# Fitting a helical minibinder to a MerR family regulator

This site on a bacterial MerR family transcriptional regulator poses a problem of mixed chemistry. Its helices present leucine, valine and methionine side chains close to lysines and a glutamate, while a neighboring loop offers backbone groups for hydrogen bonding. A binder has to cover the nonpolar surface without stranding the polar groups beside it.

Target sequence: MNVGELEAQTGLGRDAIRFYERKGLLGKIPRSANNYRDYPPALVKEIKLLRSMQSLGFSLDEIGQVLRGLRARGLDCRDGARLLATKRERIEAQIRDLRKVSRVLQQEQARLEERARRHGRV

Starting minibinder, 66 residues: MRSSFFRSLSSFSPRERSRAGFIAMLLALRPRLKAEEKGEDDEEVIEKIYDKAEKEAEEFMEELSQ

All structures here are predicted, and the binding outcomes are computed from them, not measured. The binder meets the target with two helices. Each trial makes one or more replacements in the best design so far, and only an improvement is carried forward.

## The nonpolar center and its edges

Trial 1 combines R19->K, L26->Y and F60->D. Binder R19 hydrogen-bonds to the backbone of target R73, binder L26 touches target L49 and M53, and binder F60 lies against target K45, E46 and L49. The predicted effect is strongly negative, and no reliable binding pose emerges. Placing aspartate near target E46 and crowding the center with tyrosine are both plausible costs, but neither is isolated.

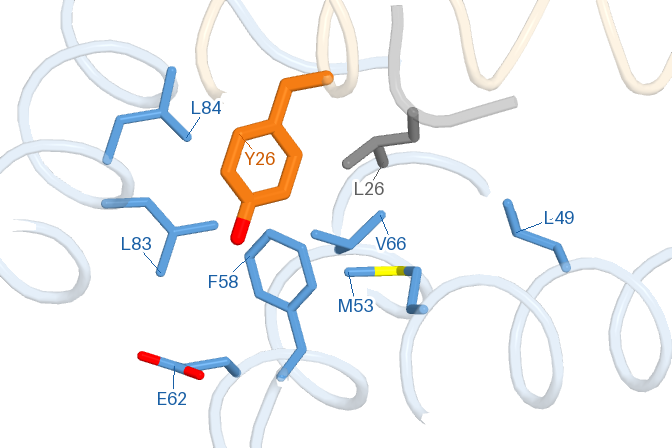
Binder L26->Y, with the old side chain in gray, the new one in orange and target residues including L49, M53 and V66 in blue. In every panel, a dashed line is a polar contact in that particular model; some don't hold up in repeat predictions, and the text doesn't count them.

Trial 2 makes L64->R near the binder's C terminus, where the leucine's backbone hydrogen-bonds to target R73. The variant is predicted to bind more weakly, and its placement is uncertain. Arginine could offer the same backbone bond, so the cost may come from adding positive charge near target R71 and R73.

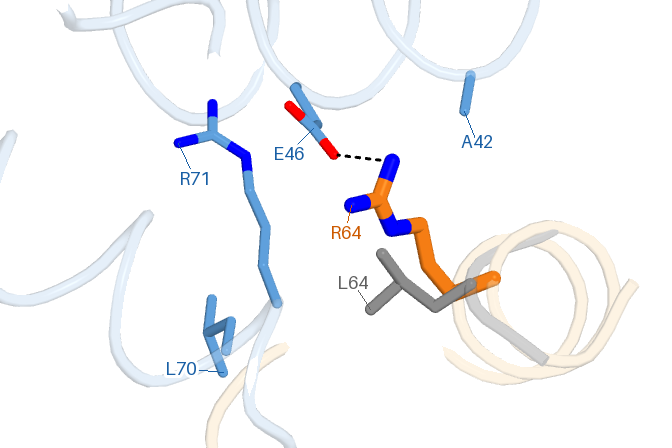
Binder L64->R with target A42, E46, L70 and R71.

In trial 3, L33->Y replaces a first-helix leucine that only grazes target L56. Predicted binding is essentially unchanged. The tyrosine rests more fully on that leucine, while binder L64 loses its backbone bond to target R73. The two changes may offset each other.

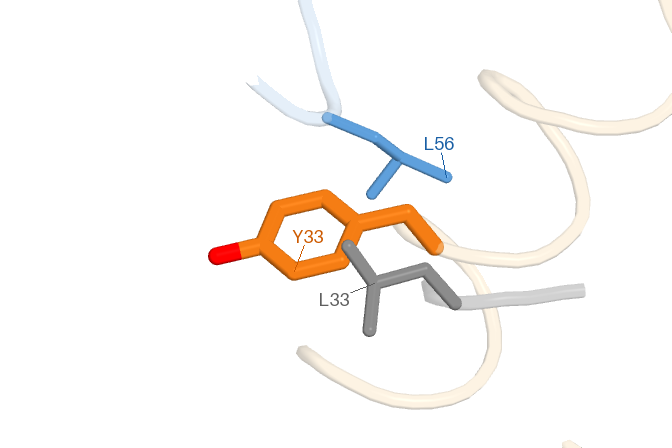
Binder L33->Y beside target L56.

Trial 4 moves one turn back with L29->I, at another contact with target L56. The predicted effect is neutral. Isoleucine keeps the contact, suggesting that this edge tolerates a different nonpolar shape. Elsewhere, binder F22 gains target C77, binder R30 shifts from target S55 to R51, and binder R15 approaches the similarly charged target R78. The starting design remains the best design so far.

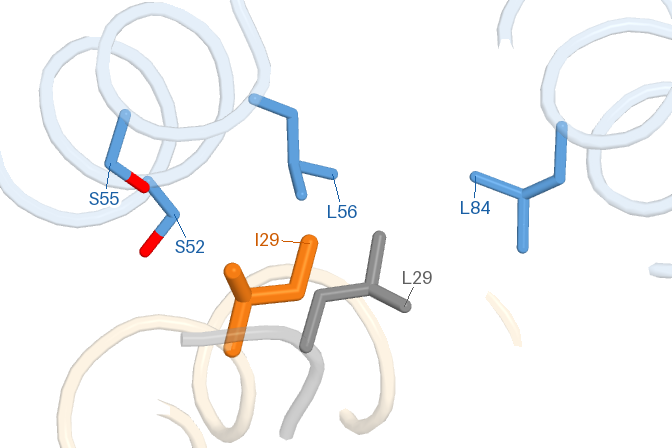
Binder L29->I among target S52, S55, L56 and L84.

## The pocket beside the target's loop

Trial 5 brings together S18->Y, F22->R and F60->K. Binder S18 hydrogen-bonds to the backbone of target C77, and binder F22 sits among target V66, L70, L75, D76, G80 and L83. Binder F60 covers target K45, E46 and L49. This design is predicted to bind far more weakly and has no dependable pose. Trading two aromatic rings for charges probably sacrifices nonpolar burial, though losing the serine may also matter.

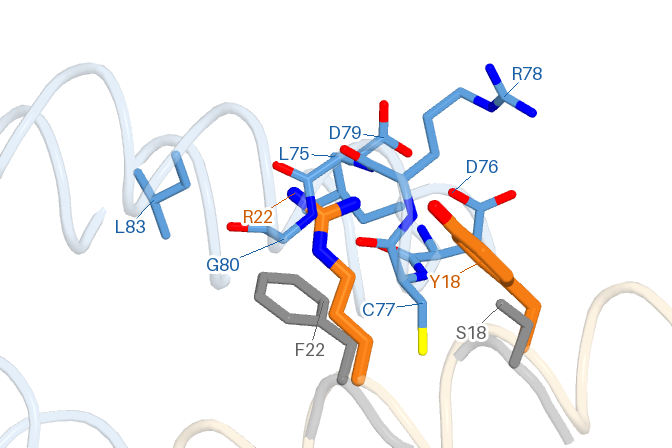
Binder F22->R and S18->Y, overlaid on the earlier pose near target L75, D76, C77 and G80.

Trial 6 makes F22->K alone, replacing the ring that lies between the target's loop and its V66, L70 and L83. The predicted effect is large and negative, with no trustworthy contacts to inspect. Here the loss belongs to one position. A flexible chain ending in a charge is probably a poor substitute for a flat ring in this largely nonpolar pocket.

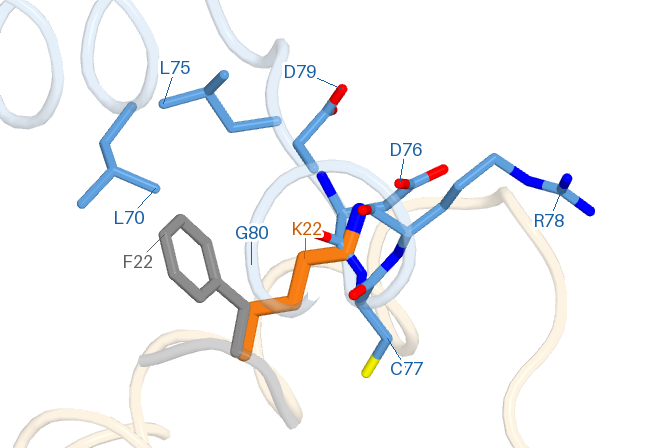
Binder F22->K, overlaid on the earlier pose with target L70, L75, D76 and G80.

Trial 7 consists of F22->Q, L27->D and L64->Q. These replace the pocket ring, a leucine against target L49, and the residue whose backbone bonds to target R73. Much weaker binding is predicted, and the binder's position is unresolved. The likely explanation is that polar groups are costly to strip of water against nonpolar surface, although their separate shares are unknown.

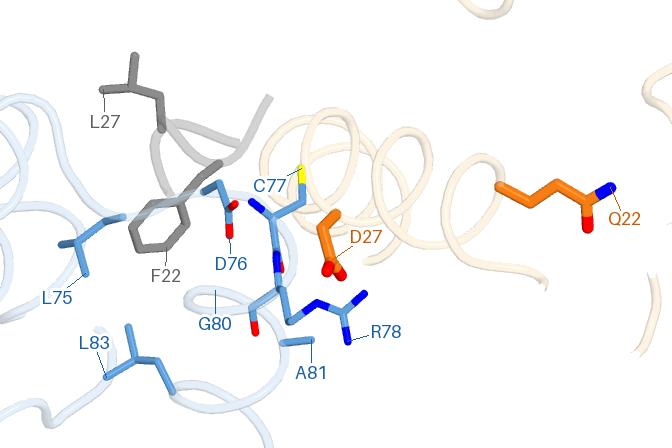
Binder F22->Q and L27->D, overlaid on the earlier pose with target L75, C77, G80 and L83.

Trial 8 surrounds binder F22 with S18->L, R19->F and M25->F. The original serine and arginine bond to the target backbone at C77 and R73, respectively, and the methionine touches target L84. The predicted effect is negative, and no clear pose results. Leucine and phenylalanine side chains cannot make those hydrogen bonds, which may outweigh any added nonpolar contact.

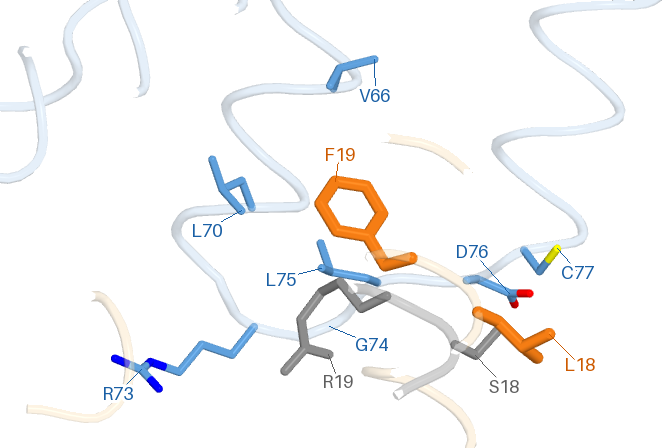
Binder R19->F and S18->L near target L70, R73, L75 and C77.

## Around target K48 and L70

Trial 9 reverses a charge on the binder's second helix with K52->E, at a position with no consistent target contact. The variant is predicted to bind about as tightly as before. Glutamate finds no lasting partner either, and binder E63 loses its contact with target A42. Target K48 is nearby, but apparently does not pair usefully with the new acid.

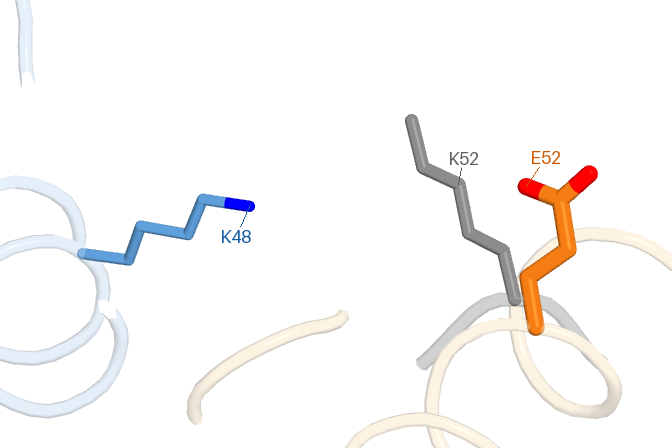
Binder K52->E and target K48.

In trial 10, I23->M changes a first-helix residue that rests on target L70. Predicted binding weakens, and the new side chain cannot be placed with confidence. The compact, branched isoleucine may fit here better than a longer and more flexible methionine, even though both are nonpolar.

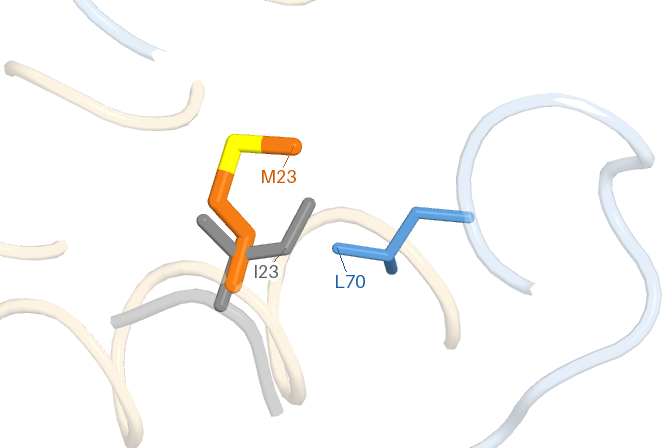
Binder I23->M beside target L70.

Trial 11 makes F60->Y, adding a hydroxyl to the ring that lies against target K45, E46 and L49. The predicted effect is positive, and this becomes the best design so far. Tyrosine keeps those contacts, reaches target A42 and L70, and hydrogen-bonds to target E46. It probably suits this boundary because the ring covers nonpolar surface while the hydroxyl meets the acid. Elsewhere, binder R19 gains target D76 but loses its bond to target R73, binder E63 gains target P41, and binder F22 loses target V66.

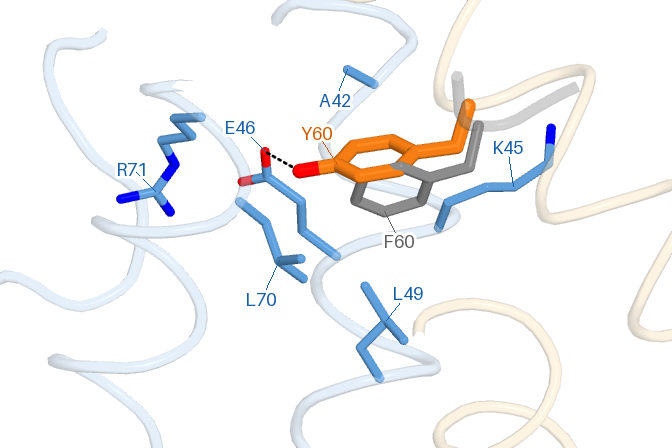
Binder F60->Y among target A42, K45, E46, L49 and L70.

Trial 12 adds R15->Y, L26->Q and L27->F to the design carrying Y60. Binder R15 has no regular partner, binder L26 touches target L49 and M53, and binder L27 touches target K48 and L49. The combination is predicted to bind much more weakly, with no settled pose. A polar amide against target L49 and M53 is a reasonable suspect, but this trial cannot judge any of the replacements individually.

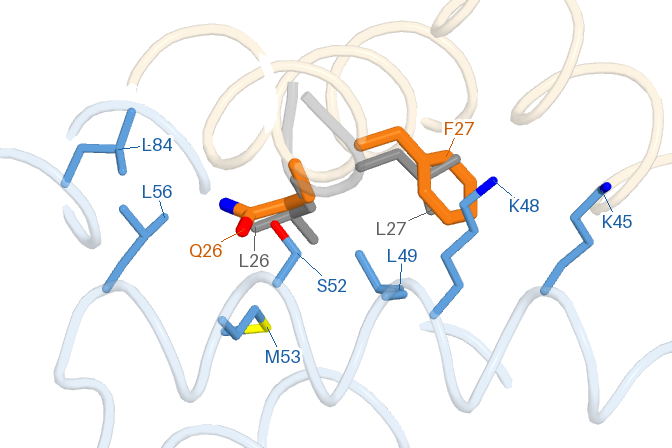
Binder L26->Q and L27->F with target K45, K48, L49 and M53.

## The rim and the binder's framework

Trial 13 introduces R19->W, G21->I and L64->W. Binder R19 now lies against target R73 and D76, binder G21 just brushes target C77, and the backbone of binder L64 bonds to target R73. A strongly negative effect is predicted, and the complex is poorly defined. Bulky side chains may crowd the target's loop, and the arginine's charge near target D76 is also lost.

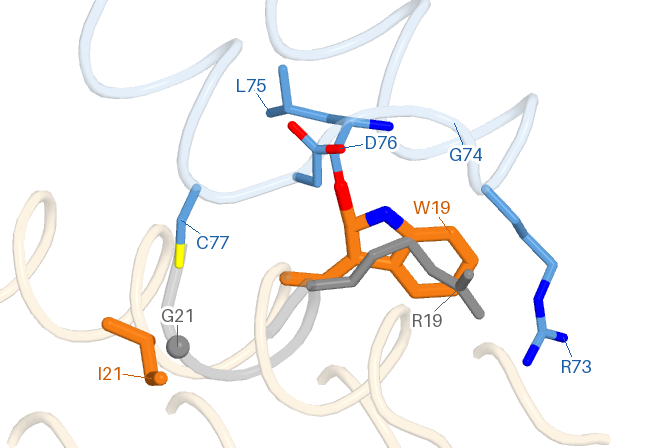
Binder R19->W and G21->I along target R73, G74, L75, D76 and C77.

Trial 14 applies S18->L, E56->R and Y60->L. Binder S18 bonds to the backbone of target C77, binder E56 forms a salt bridge with target K48, and binder Y60 hydrogen-bonds to target E46. Predicted binding falls sharply, leaving no reliable arrangement. Each replacement removes a side-chain group used in a polar interaction, and the arginine may also repel target K45 and K48.

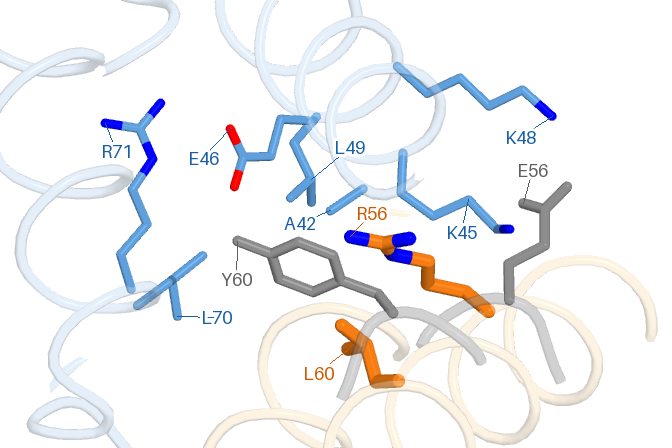
Binder Y60->L and E56->R, overlaid on the earlier pose with target K45, E46, K48 and L49.

Trial 15 groups R30->P, L33->F and E56->R. Binder R30 touches target S52 and S55, with a backbone bond to the former. Binder L33 skims target S55 and L56, and binder E56 pairs with target K48. The variant is predicted to bind far more weakly, and its pose is uncertain. Proline may distort the first helix, and the charge reversal shared with trial 14 could contribute.

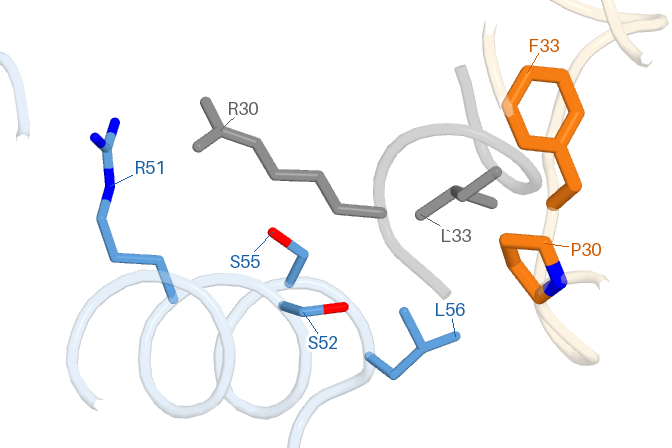
Binder R30->P and L33->F, overlaid on the earlier pose with target R51, S52, S55 and L56.

In trial 16, E63->L replaces a glutamate that touches target P41 and A42 and forms a salt bridge with target K45. The predicted effect is negligible, so the replacement is not kept. Leucine still meets target P41 and A42 but gives up the bridge, and binder E56 loses its contact with target K45. This salt bridge may be worth little, or nonpolar contact may compensate for it.

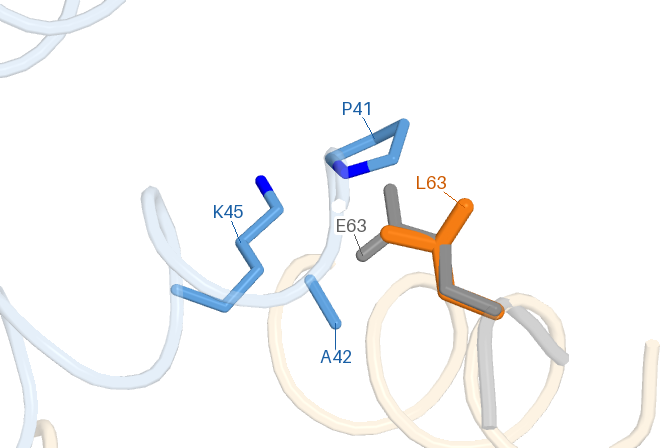
Binder E63->L beside target P41, A42 and K45.

Trial 17 makes E40->K in a binder loop, where the glutamate has no sustained contact with the target. The predicted effect is strongly negative, and no dependable pose remains. The contacts do not explain this result. An effect on the binder's own fold or charge balance is possible.

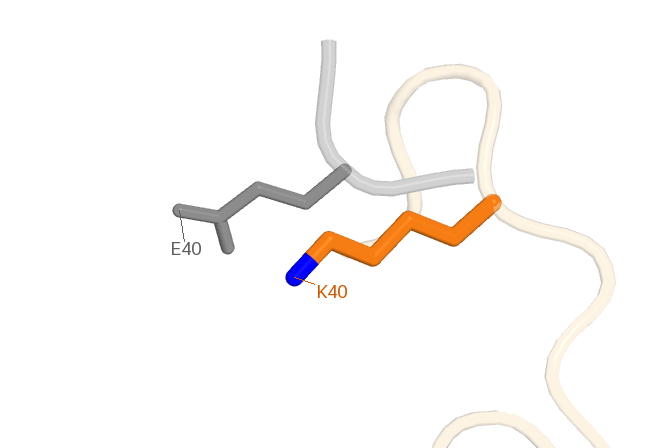
Binder E40->K, overlaid on the earlier pose, with no target residue close enough to draw.

## The surface around target L49

Trial 18 combines L27->F, L29->A and E63->L. Binder L27 touches target K48 and L49, binder L29 touches target L56, and binder E63 meets target P41, A42 and K45. This variant is predicted to bind far more tightly and becomes the best design so far.

The new F27 extends to target K45 while keeping K48 and L49. Binder A29 still reaches target L56, and binder L63 covers target P41 and A42. Binder R19 and F22 recover their bond to target R73 and contact with target V66, respectively, and binder L33 takes over target S55 from binder R30. In exchange, binder F22 loses target L83 and binder R30 loses its backbone bond to target S52. A ring lying along the lysines' hydrocarbon stems is a plausible source of the gain. However, only E63->L has been tried alone, with a neutral result, so the credit belongs to the combination.

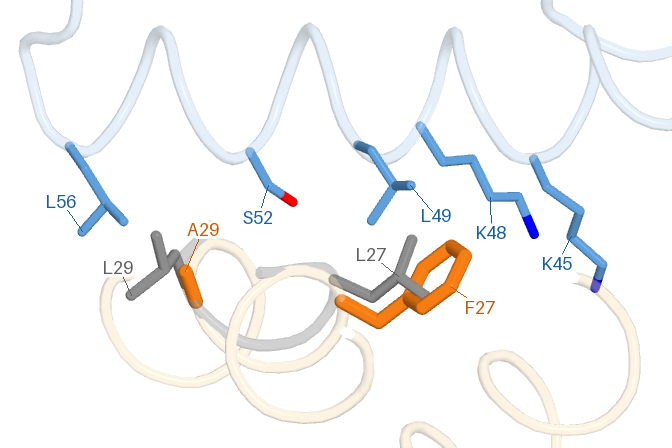
Binder L27->F and L29->A with target K45, K48, L49, S52 and L56.

Trial 19 makes L26->K in that design, replacing a leucine that contacts target L49 and M53 and bonds through its backbone to target S52. The predicted effect is large and negative, and the binder has no well-defined position. Burying a charge in this nonpolar patch is the likely cost. That fits the losses in trials 1 and 12, whose replacements also put polar groups here.

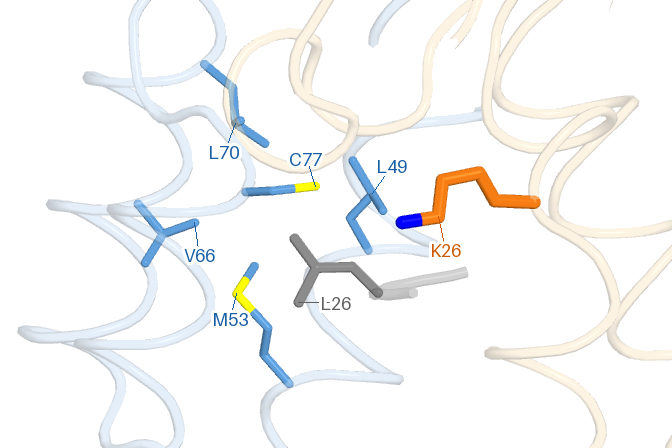
Binder L26->K, overlaid on the earlier pose with target L49, M53, V66 and L70.

## The whole interface

The best design overall comes from trial 18 and carries L27->F, L29->A, F60->Y and E63->L. Its interface is modelled with confidence, and it is predicted to bind far more tightly than the starting design.

Final sequence: MRSSFFRSLSSFSPRERSRAGFIAMLFAARPRLKAEEKGEDDEEVIEKIYDKAEKEAEEYMELLSQ

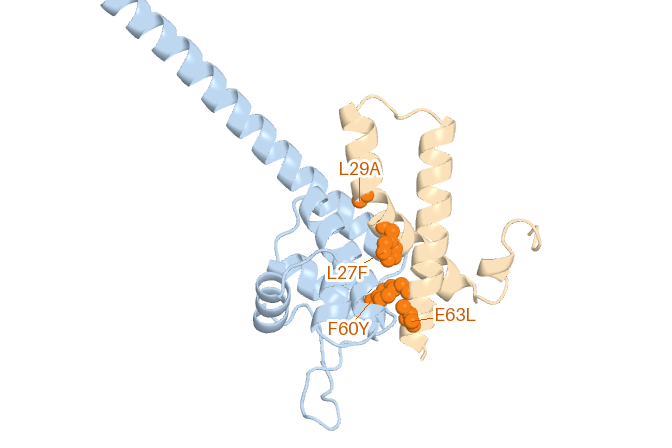
The final complex, with the target in pale blue, the binder in pale orange and the side chains that differ from the start as orange spheres.

## What this target wants from a binder

The predictions favor a nonpolar face on the first helix, with binder F22 in the pocket beside the target's loop, binder I23 on target L70, and binder L26 on target L49 and M53. Single replacements support all three positions. Beside them, binder S18 and R19 supply hydrogen bonds to the target backbone, although the evidence for keeping these comes only from combined replacements.

Where nonpolar surface meets target K45, E46 and K48, the predictions favor aromatic side chains. The clearest case is binder Y60, whose hydroxyl bonds to target E46. Binder F27 is favored in the company of A29 and L63. The acids at binder 56 and 59 complement the target's lysines, though neither is tested alone. Binder positions 29, 33, 52 and 63 each tolerate the single replacement tried.

The clearest things to avoid, by these predictions, are lysine at binder 22 or 26, methionine at 23 and arginine at 64. Lysine at binder 40 is also disfavored, for reasons the interface does not reveal. With less certainty, the predictions argue against bulky nonpolar residues at binder 18 and 19, proline at 30, arginine at 56 and loss of the ring at 60.